User: The target is Mediator of RNA polymerase II transcription subunit 18 from the Chlorella clade.

Target sequence: MAALECRAVGTLEEAQLGELTELLIGLSGTQPEALNQHEVVLKAPADAAASTTGGPRAWKPDLRLQHDLSPSSSGRGDAASEAWTVLQFSLHLRGKQHAALPATVRHVTRTQCTGEDVPAFWQALGFAPHFQLVRRGHCFLVPLEGQEVQVSVCRVLRLQPRPASHDGSASQPAAAQQWEELSPGRMLVEAVACVPSEADHMASVAAVTALAELLQLYTTLQRPPRAPGEPM

Starting nanobody sequence: EVQLVESGGGLVQAGGSLRLSCVASGINLSTSTVAWYRQPPGNERDWVATIIVSVPTYADSVKGRFTVSRDNAKNTLYLQMNSLEPEDTATYYCWDLFRDIWGQGTLVTVSS

This is the structural model for those sequences.
């Protein structure tokens, strides 16, 4: 499914988590949800070098594979068909009217993929490993300006490369491939509003902006940093 | 180091009550999301209840019978279990979401 995503991010000191969470509970009016998400990021296949003559090399988006790490609550126990969300993002919308916005707007394609080992399936198609993240925290749905803004507050961990273990006796235990927190003592705050591709995304930008005002005592929501290798 | 230690399990007759405790060390539960899970004999772990700061949520199978709470001064998560049924027989675990850490579990047996 294709949509436009309006996104802003900020950071929060961990000591303020309780206060921000109570504020977001009050703004949402619904129960918060736990966020326990694993994301596998794969690079596009190298044969993308089929760029046209005379032009710059075509940029291709990474493939982002996401699934929930939380243990099943249903008791069905049948995780043989594990569901993953497959995401790809366009370049952010450009032009003077978008460059001044406190948020990025991008096309996003979301699809569901199920299988025994979804990341391995995509790697067999030529996508190469890039990095992996885990997000652990809370999610809220906040109605603002006629839109629904998804707000998450989470710790972000990145899978560290395995240290070389080259003695002839034993490799490091699997625990040595541990996750490292990217910003110890700080939480990532994300605000996301999506609309169908044919809708007016400026309403989503207004909603995210209104949220940023409401949260300004705790965090400064702003445009996400540009991904490495992404053109200006 | 970070540890979660459950206690309060035991044998109880159907209709009875138990209160489980999960004491944390090395982490501050007031800034975390904490949950109870249970593993019936020969089965997978099932979610029981979660508390996000001040907001509890419950699995349908325990709603109205179980209450999760937190005492921040004692750094302890509680699970009050009332109107126990034989189907509640399981090893009960507490889990810290932010650190993905489990306790060792405490066994609850509900006899008919």
């Amino acid at each position: 499914m294709a949509a436009l995503e309006c996104r802003a991010v900020g950071t929060l000191e961990e000591a303020q988590l309780g206060e921000l969470t109570e504020l977001l509970i009050g703004l949402s009016g619904t129960q918060p949800e736990a966020l326990n998400q694993h994301e596998v990021v794969l690079k596009a296949p190298a044969d993308a070098a089929a760029s046209t003559t005379g032009g710059p090399r075509a940029w291709k988006p990474d493939l982002r594979l996401q699934h929930d790490l939380s243990p099943s609550s249903s008791g069905r126990g049948d995780a043989a068909s594990e569901a993953w969300t497959v995401l790809q993002f366009s370049l952010h919308l450009r032009g003077k009217q978008h460059a001044a916005l406190p948020a990025t707007v991008r096309h996003v394609t979301r699809t569901q993929c199920t299988g025994e080992d979804v990341p391995a399936f995509w790697q067999a198609l030529g996508f190469a490993p890039h990095f992996q993240l885990v997000r652990r925290g809370h999610c809220f749905l906040v109605p603002l300006e006629g839109q629904e803004v998804q707000v998450s507050v989470c710790r972000v961990l990145r899978l560290q490369p395995r240290p070389a273990s080259h003695d002839g006796s034993a490799s490091q235990p699997a625990a040595a491939q541990q996750w490292e927190e990217l910003s110890p003592g700080r939480m990532l705050v994300e605000a996301v509003a999506c609309v169908p591709s044919e809708a007016d995304h400026m309403a989503s930008v207004a909603a995210v902006t209104a949220l940023a005002e409401l949260l300004q005592l705790y965090t400064t929501l702003q445009r996400p940093p540009r991904a490495p290798g992404e053109p200006m | 180091e970070v540890q979660l230690v459950e206690s309060g399990g035991g044998l109880v007759q159907a209709g009875g009550s138990l209160r489980l405790s999960c004491v944390a060390s090395g982490i501050n539960l007031s800034t975390s999301t904490v949950a109870w899970y249970r593993q019936p004999p020969g089965n997978e772990r099932d979610w029981v209840a979660t508390i996000i700061v001040s907001v509890p949520t419950y699995a349908d199978s325990v709603k109205g019978r179980f209450t999760v709470s937190r005492d921040n001064a004692k750094n302890t998560l509680y699970l009050q279990m009332n109107s126990l049924e034989p189907e509640d027989t399981a090893t009960y675990y507490c889990w810290d979401l932010f650190r993905d850490i489990w306790g060792q579990g405490t066994l609850v047996t509900v006899s008919s």

What is the site like?

Advisor: It spans target strands carrying R136, H138 and R155, a helix carrying L17, T21 and I25, and loops around P32 and P71. The nanobody approaches with its CDR loops and part of its framework. Numbering is sequential along each chain, not an antibody scheme. All structures and outcomes here are computed, with no experimental support.

User: How does the first trial, L97W, fare?

Advisor: L97 in CDR3 rests against target A34 and N36. Tryptophan is predicted to destabilize the complex greatly. No reliable pose emerges, perhaps because the ring is too bulky.

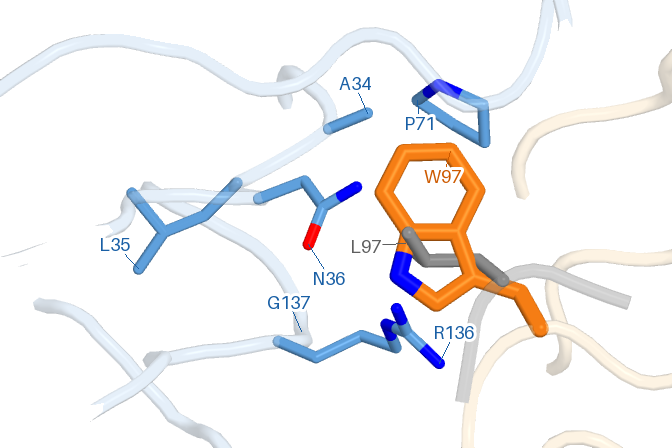
L97W near target A34, N36 and R136, with the old side chain gray, the new one orange and target residues blue. Each close-up shows one of several predicted models, with close polar atoms joined by dashes; the discussion ignores those that don't recur across predictions.

User: And L97Y?

Advisor: Replacing the same leucine beside target A34 and N36 scores far below the start. The pose is again uncertain, suggesting little room for large aromatics.

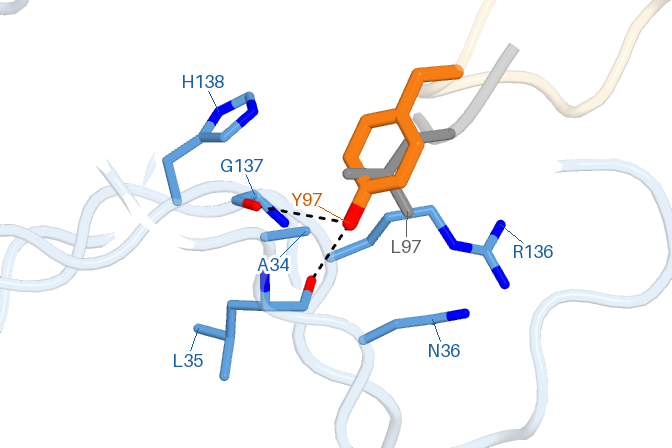
L97Y with target A34, N36 and H138.

User: What about D100Y?

Advisor: D100 in CDR3 forms a salt bridge with target R136. The substitution is computed to be unfavorable. Tyrosine still lies against R136 but cannot pair with its charge, a likely cost.

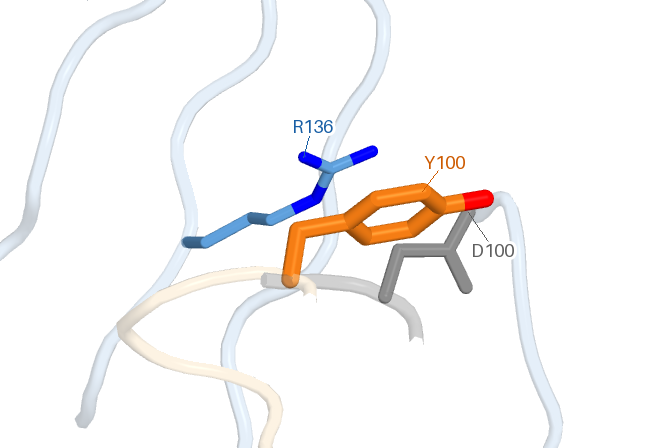
D100Y beside target R136.

User: What does F98W do?

Advisor: F98 in CDR3 sits among target L17, R136, G137, H138, R155 and M187, with a backbone hydrogen bond to R155. Tryptophan is expected to enhance affinity, and this becomes the working design. It keeps that bond, gives up R136 and reaches V153 and C154, so the larger ring probably fills the pocket better.

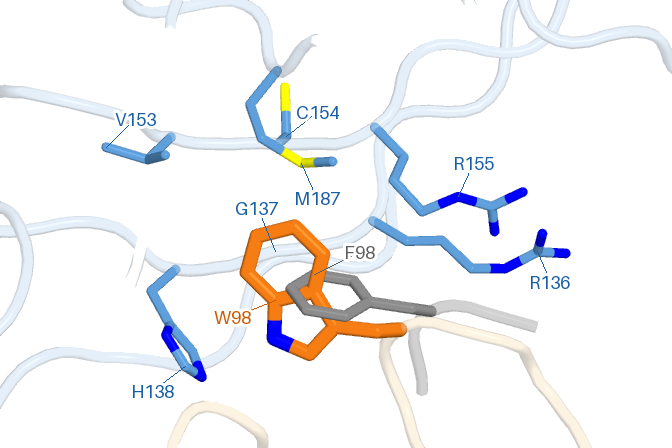
F98W among target H138, V153, C154, R155 and M187.

User: How about R99H?

Advisor: R99 in CDR3 makes a salt bridge to target E14 but lies against the similarly charged R155. Histidine scores about level with the working design and is not kept. It still touches R155, and reduced repulsion may offset the lost bridge.

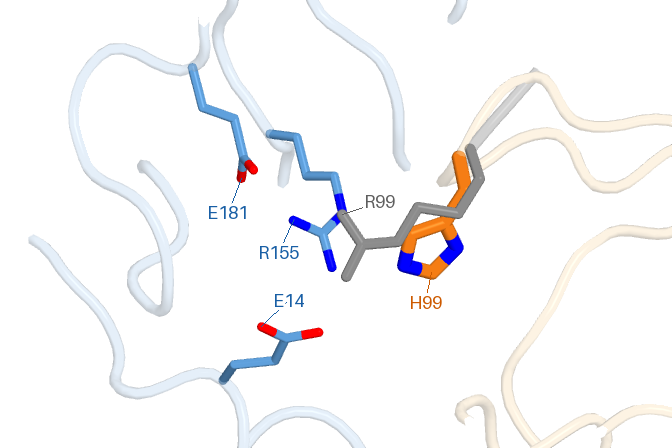
R99H with target E14, R155 and E181.

User: And I52M/W95F?

Advisor: I52 in CDR2 contacts target P32, and W95 in CDR3 contacts target P71. The pair underperforms badly in silico, leaving no dependable pose. Either proline contact might be disturbed, but the effects cannot be separated.

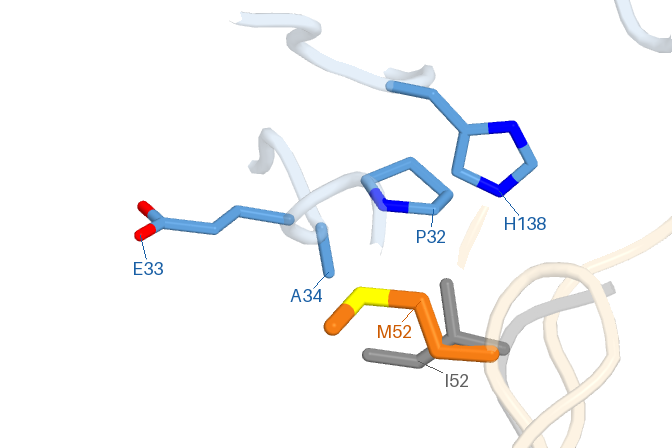
I52M laid onto the earlier pose, near target P32 and H138.

User: What happens with S32A?

Advisor: The binder's S32, in CDR1, only grazes target H138. Predicted affinity is essentially unchanged, so serine stays. Alanine makes no lasting contact, and the pose shifts: binder I52 moves from target P32 to L17 and T21, while binder T33 loses its hydrogen bond to H138. Gains and losses may cancel.

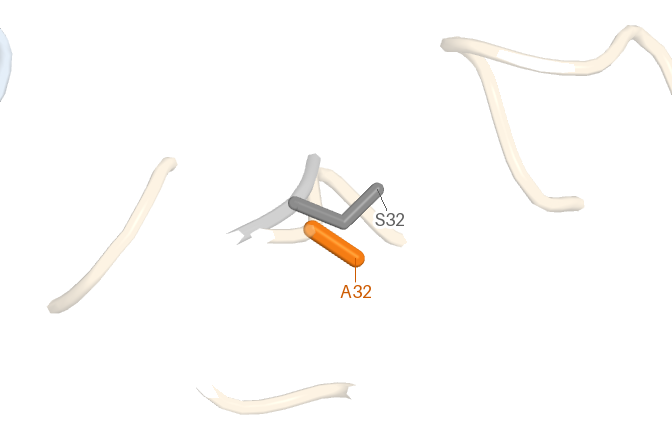
S32A with the old binder laid onto the new pose and no target residue close enough to draw.

User: What about I52Q?

Advisor: I52 leans on target P32. Glutamine is computed to be highly unfavorable. The binder has no settled placement, plausibly because a polar amide suits the nonpolar proline ring poorly.

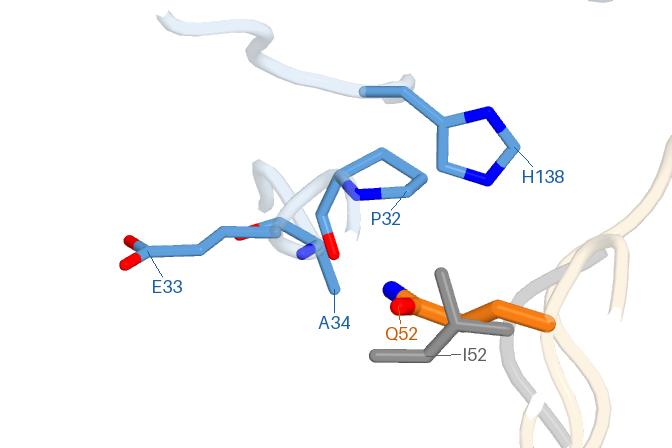
I52Q laid onto the earlier pose, near target P32, E33 and A34.

User: And S32R?

Advisor: This replaces the serine that brushes target H138, and it scores far below the working design. No trustworthy pose results. Since alanine is tolerated, arginine's size or charge is the likely problem.

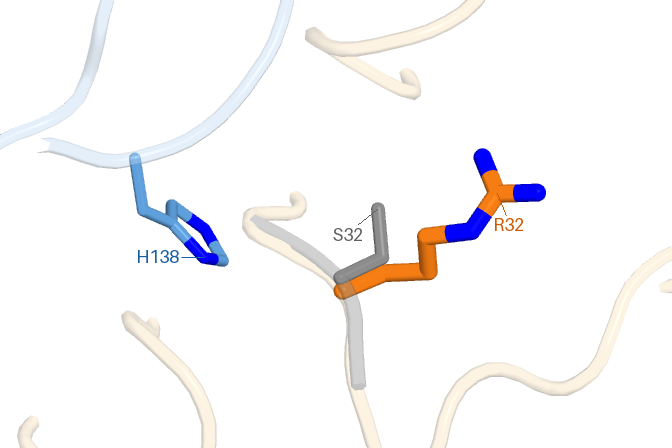
S32R laid onto the earlier pose, beside target H138.

User: How does R99P fare?

Advisor: R99 lies by target E14 and R155. Proline is predicted to destabilize the complex severely. The pose is unresolved, and proline's constrained backbone may distort the loop next to W98.

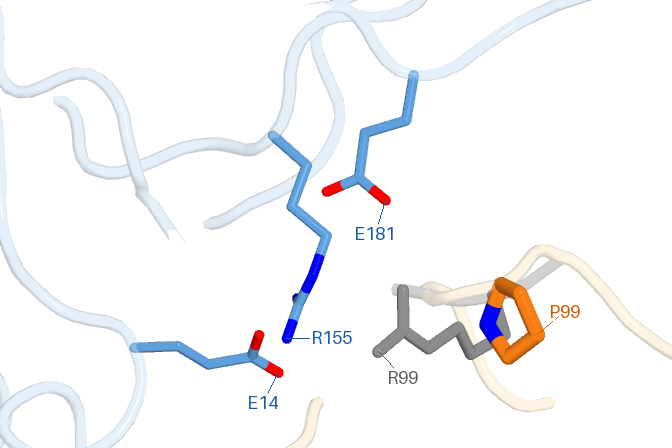
R99P near target E14, R155 and E181.

User: What does W98H do?

Advisor: W98 fills the pocket lined by target L17, H138, V153, R155 and M187. Histidine is expected to reduce affinity sharply. It only skims the lining, probably being too small and polar to replace tryptophan or phenylalanine.

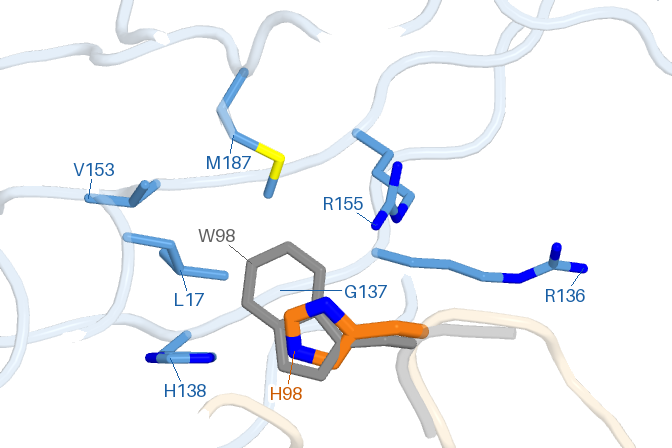
W98H among target L17, H138, V153, R155 and M187.

User: And R99K?

Advisor: Arginine pairs with target E14 and rests on R155. Lysine underperforms in silico. It keeps neither contact and just brushes R136, while binder W98 loses target V153. Positive charge alone appears insufficient.

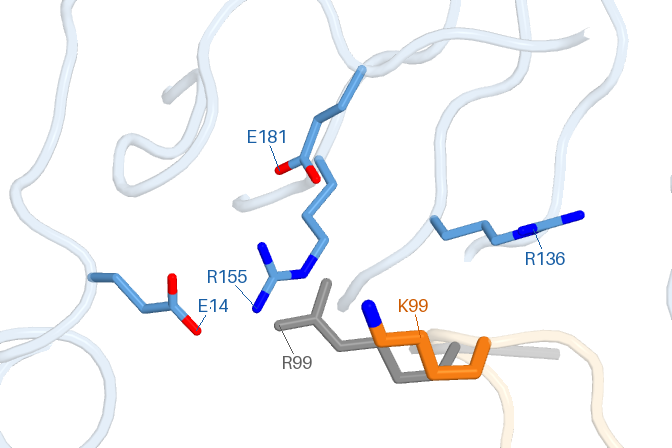
R99K with target E14, R136 and R155.

User: What about R99L?

Advisor: Exchanging that arginine, beside target E14 and R155, for leucine is computed to be strongly unfavorable. No convincing pose forms, and a purely nonpolar side chain may suit these charged neighbors poorly.

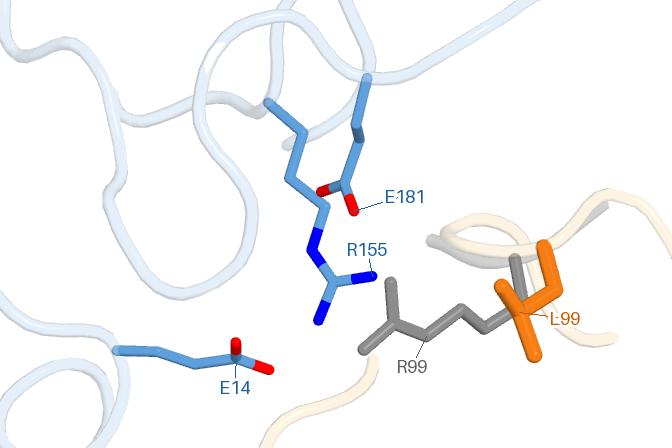
R99L near target E14, R155 and E181.

User: How does R99I/D100M do?

Advisor: The original residues form salt bridges with target E14 and R136, respectively. This trial scores far below the working design. Isoleucine finds no steady partner, while methionine touches target L69 and R136. Losing both bridges may explain it, though neither substitution is isolated.

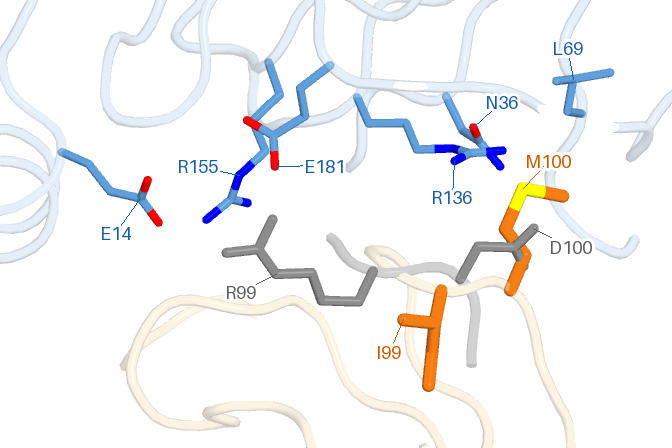
R99I/D100M with target E14, L69, R136 and R155.

User: And T57F/R99H?

Advisor: T57 in CDR2 has no persistent contact in the working design, while R99 meets target E14 and R155. The pair is predicted to stabilize the complex, and both carry forward. In a shifted pose, F57 lies against target Q31 and P32, H99 grazes R136, and binder W47 and I52 gain target Q31 and I25, respectively. Because R99H alone is neutral, the new aromatic packing probably drives the gain, though the two may cooperate.

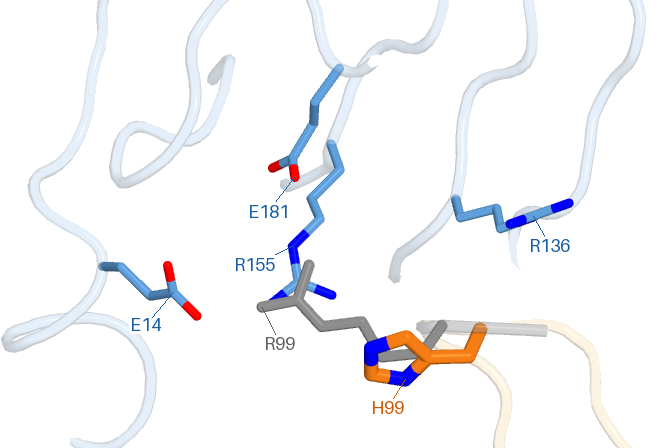
R99H with target E14, R136 and R155.

User: What happens with V34I?

Advisor: The binder's V34, in CDR1, makes no consistent target contact. Isoleucine outperforms it in silico and is kept. It has no steady contact either, but binder S54 gains a backbone hydrogen bond to target E22, V55 also reaches E22, and L97 leaves target A34. The effect may be indirect, as contacts at this position do not explain it.

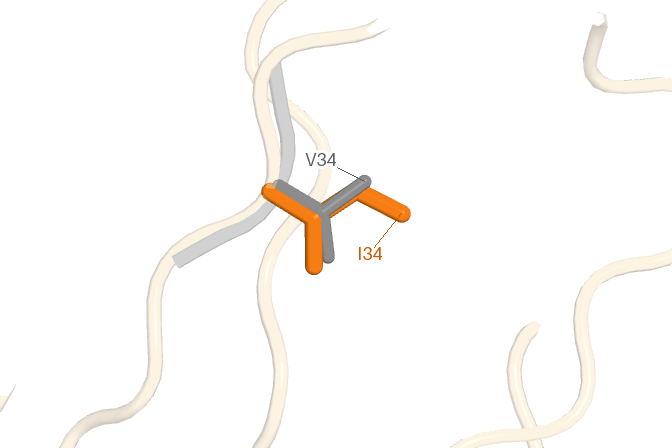
V34I, with no target residue close enough to draw.

User: Which design is best overall?

Advisor: The one carrying V34I/T57F/F98W/R99H, which scores far above the start and has a confidently predicted interface.

Final sequence: EVQLVESGGGLVQAGGSLRLSCVASGINLSTSTIAWYRQPPGNERDWVATIIVSVPFYADSVKGRFTVSRDNAKNTLYLQMNSLEPEDTATYYCWDLWHDIWGQGTLVTVSS

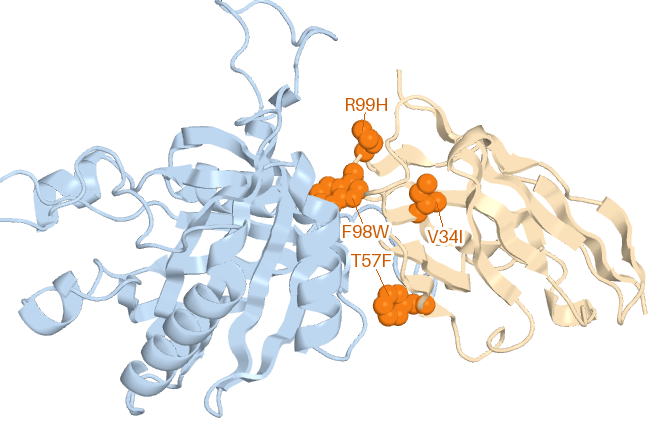
The whole final complex, with the target pale blue, the binder pale orange and side chains that differ from the start as orange spheres.

User: What does this target want from a binder?

Advisor: The predictions favor a large aromatic at binder position 98, with tryptophan set among target L17, H138, C154, R155 and M187. They also favor a nonpolar CDR2 face, where I52, V53, V55 and F57 cover the target's helix and P32 loop, and S54 hydrogen bonds to target E22. Binder T33 hydrogen bonds to target H138, while the aromatics Y37, W95 and W102 gather on target P71. Aspartate is preferred at binder position 100, where it ends up touching target R136 and hydrogen bonding to N36. Isoleucine is preferred at 34, despite making no steady contact.

They disfavor large rings at binder position 97, histidine at 98, glutamine at 52 and arginine at 32. At 99, the flat polar groups of arginine and histidine are tolerated, whereas lysine and especially leucine and proline are expected to reduce affinity.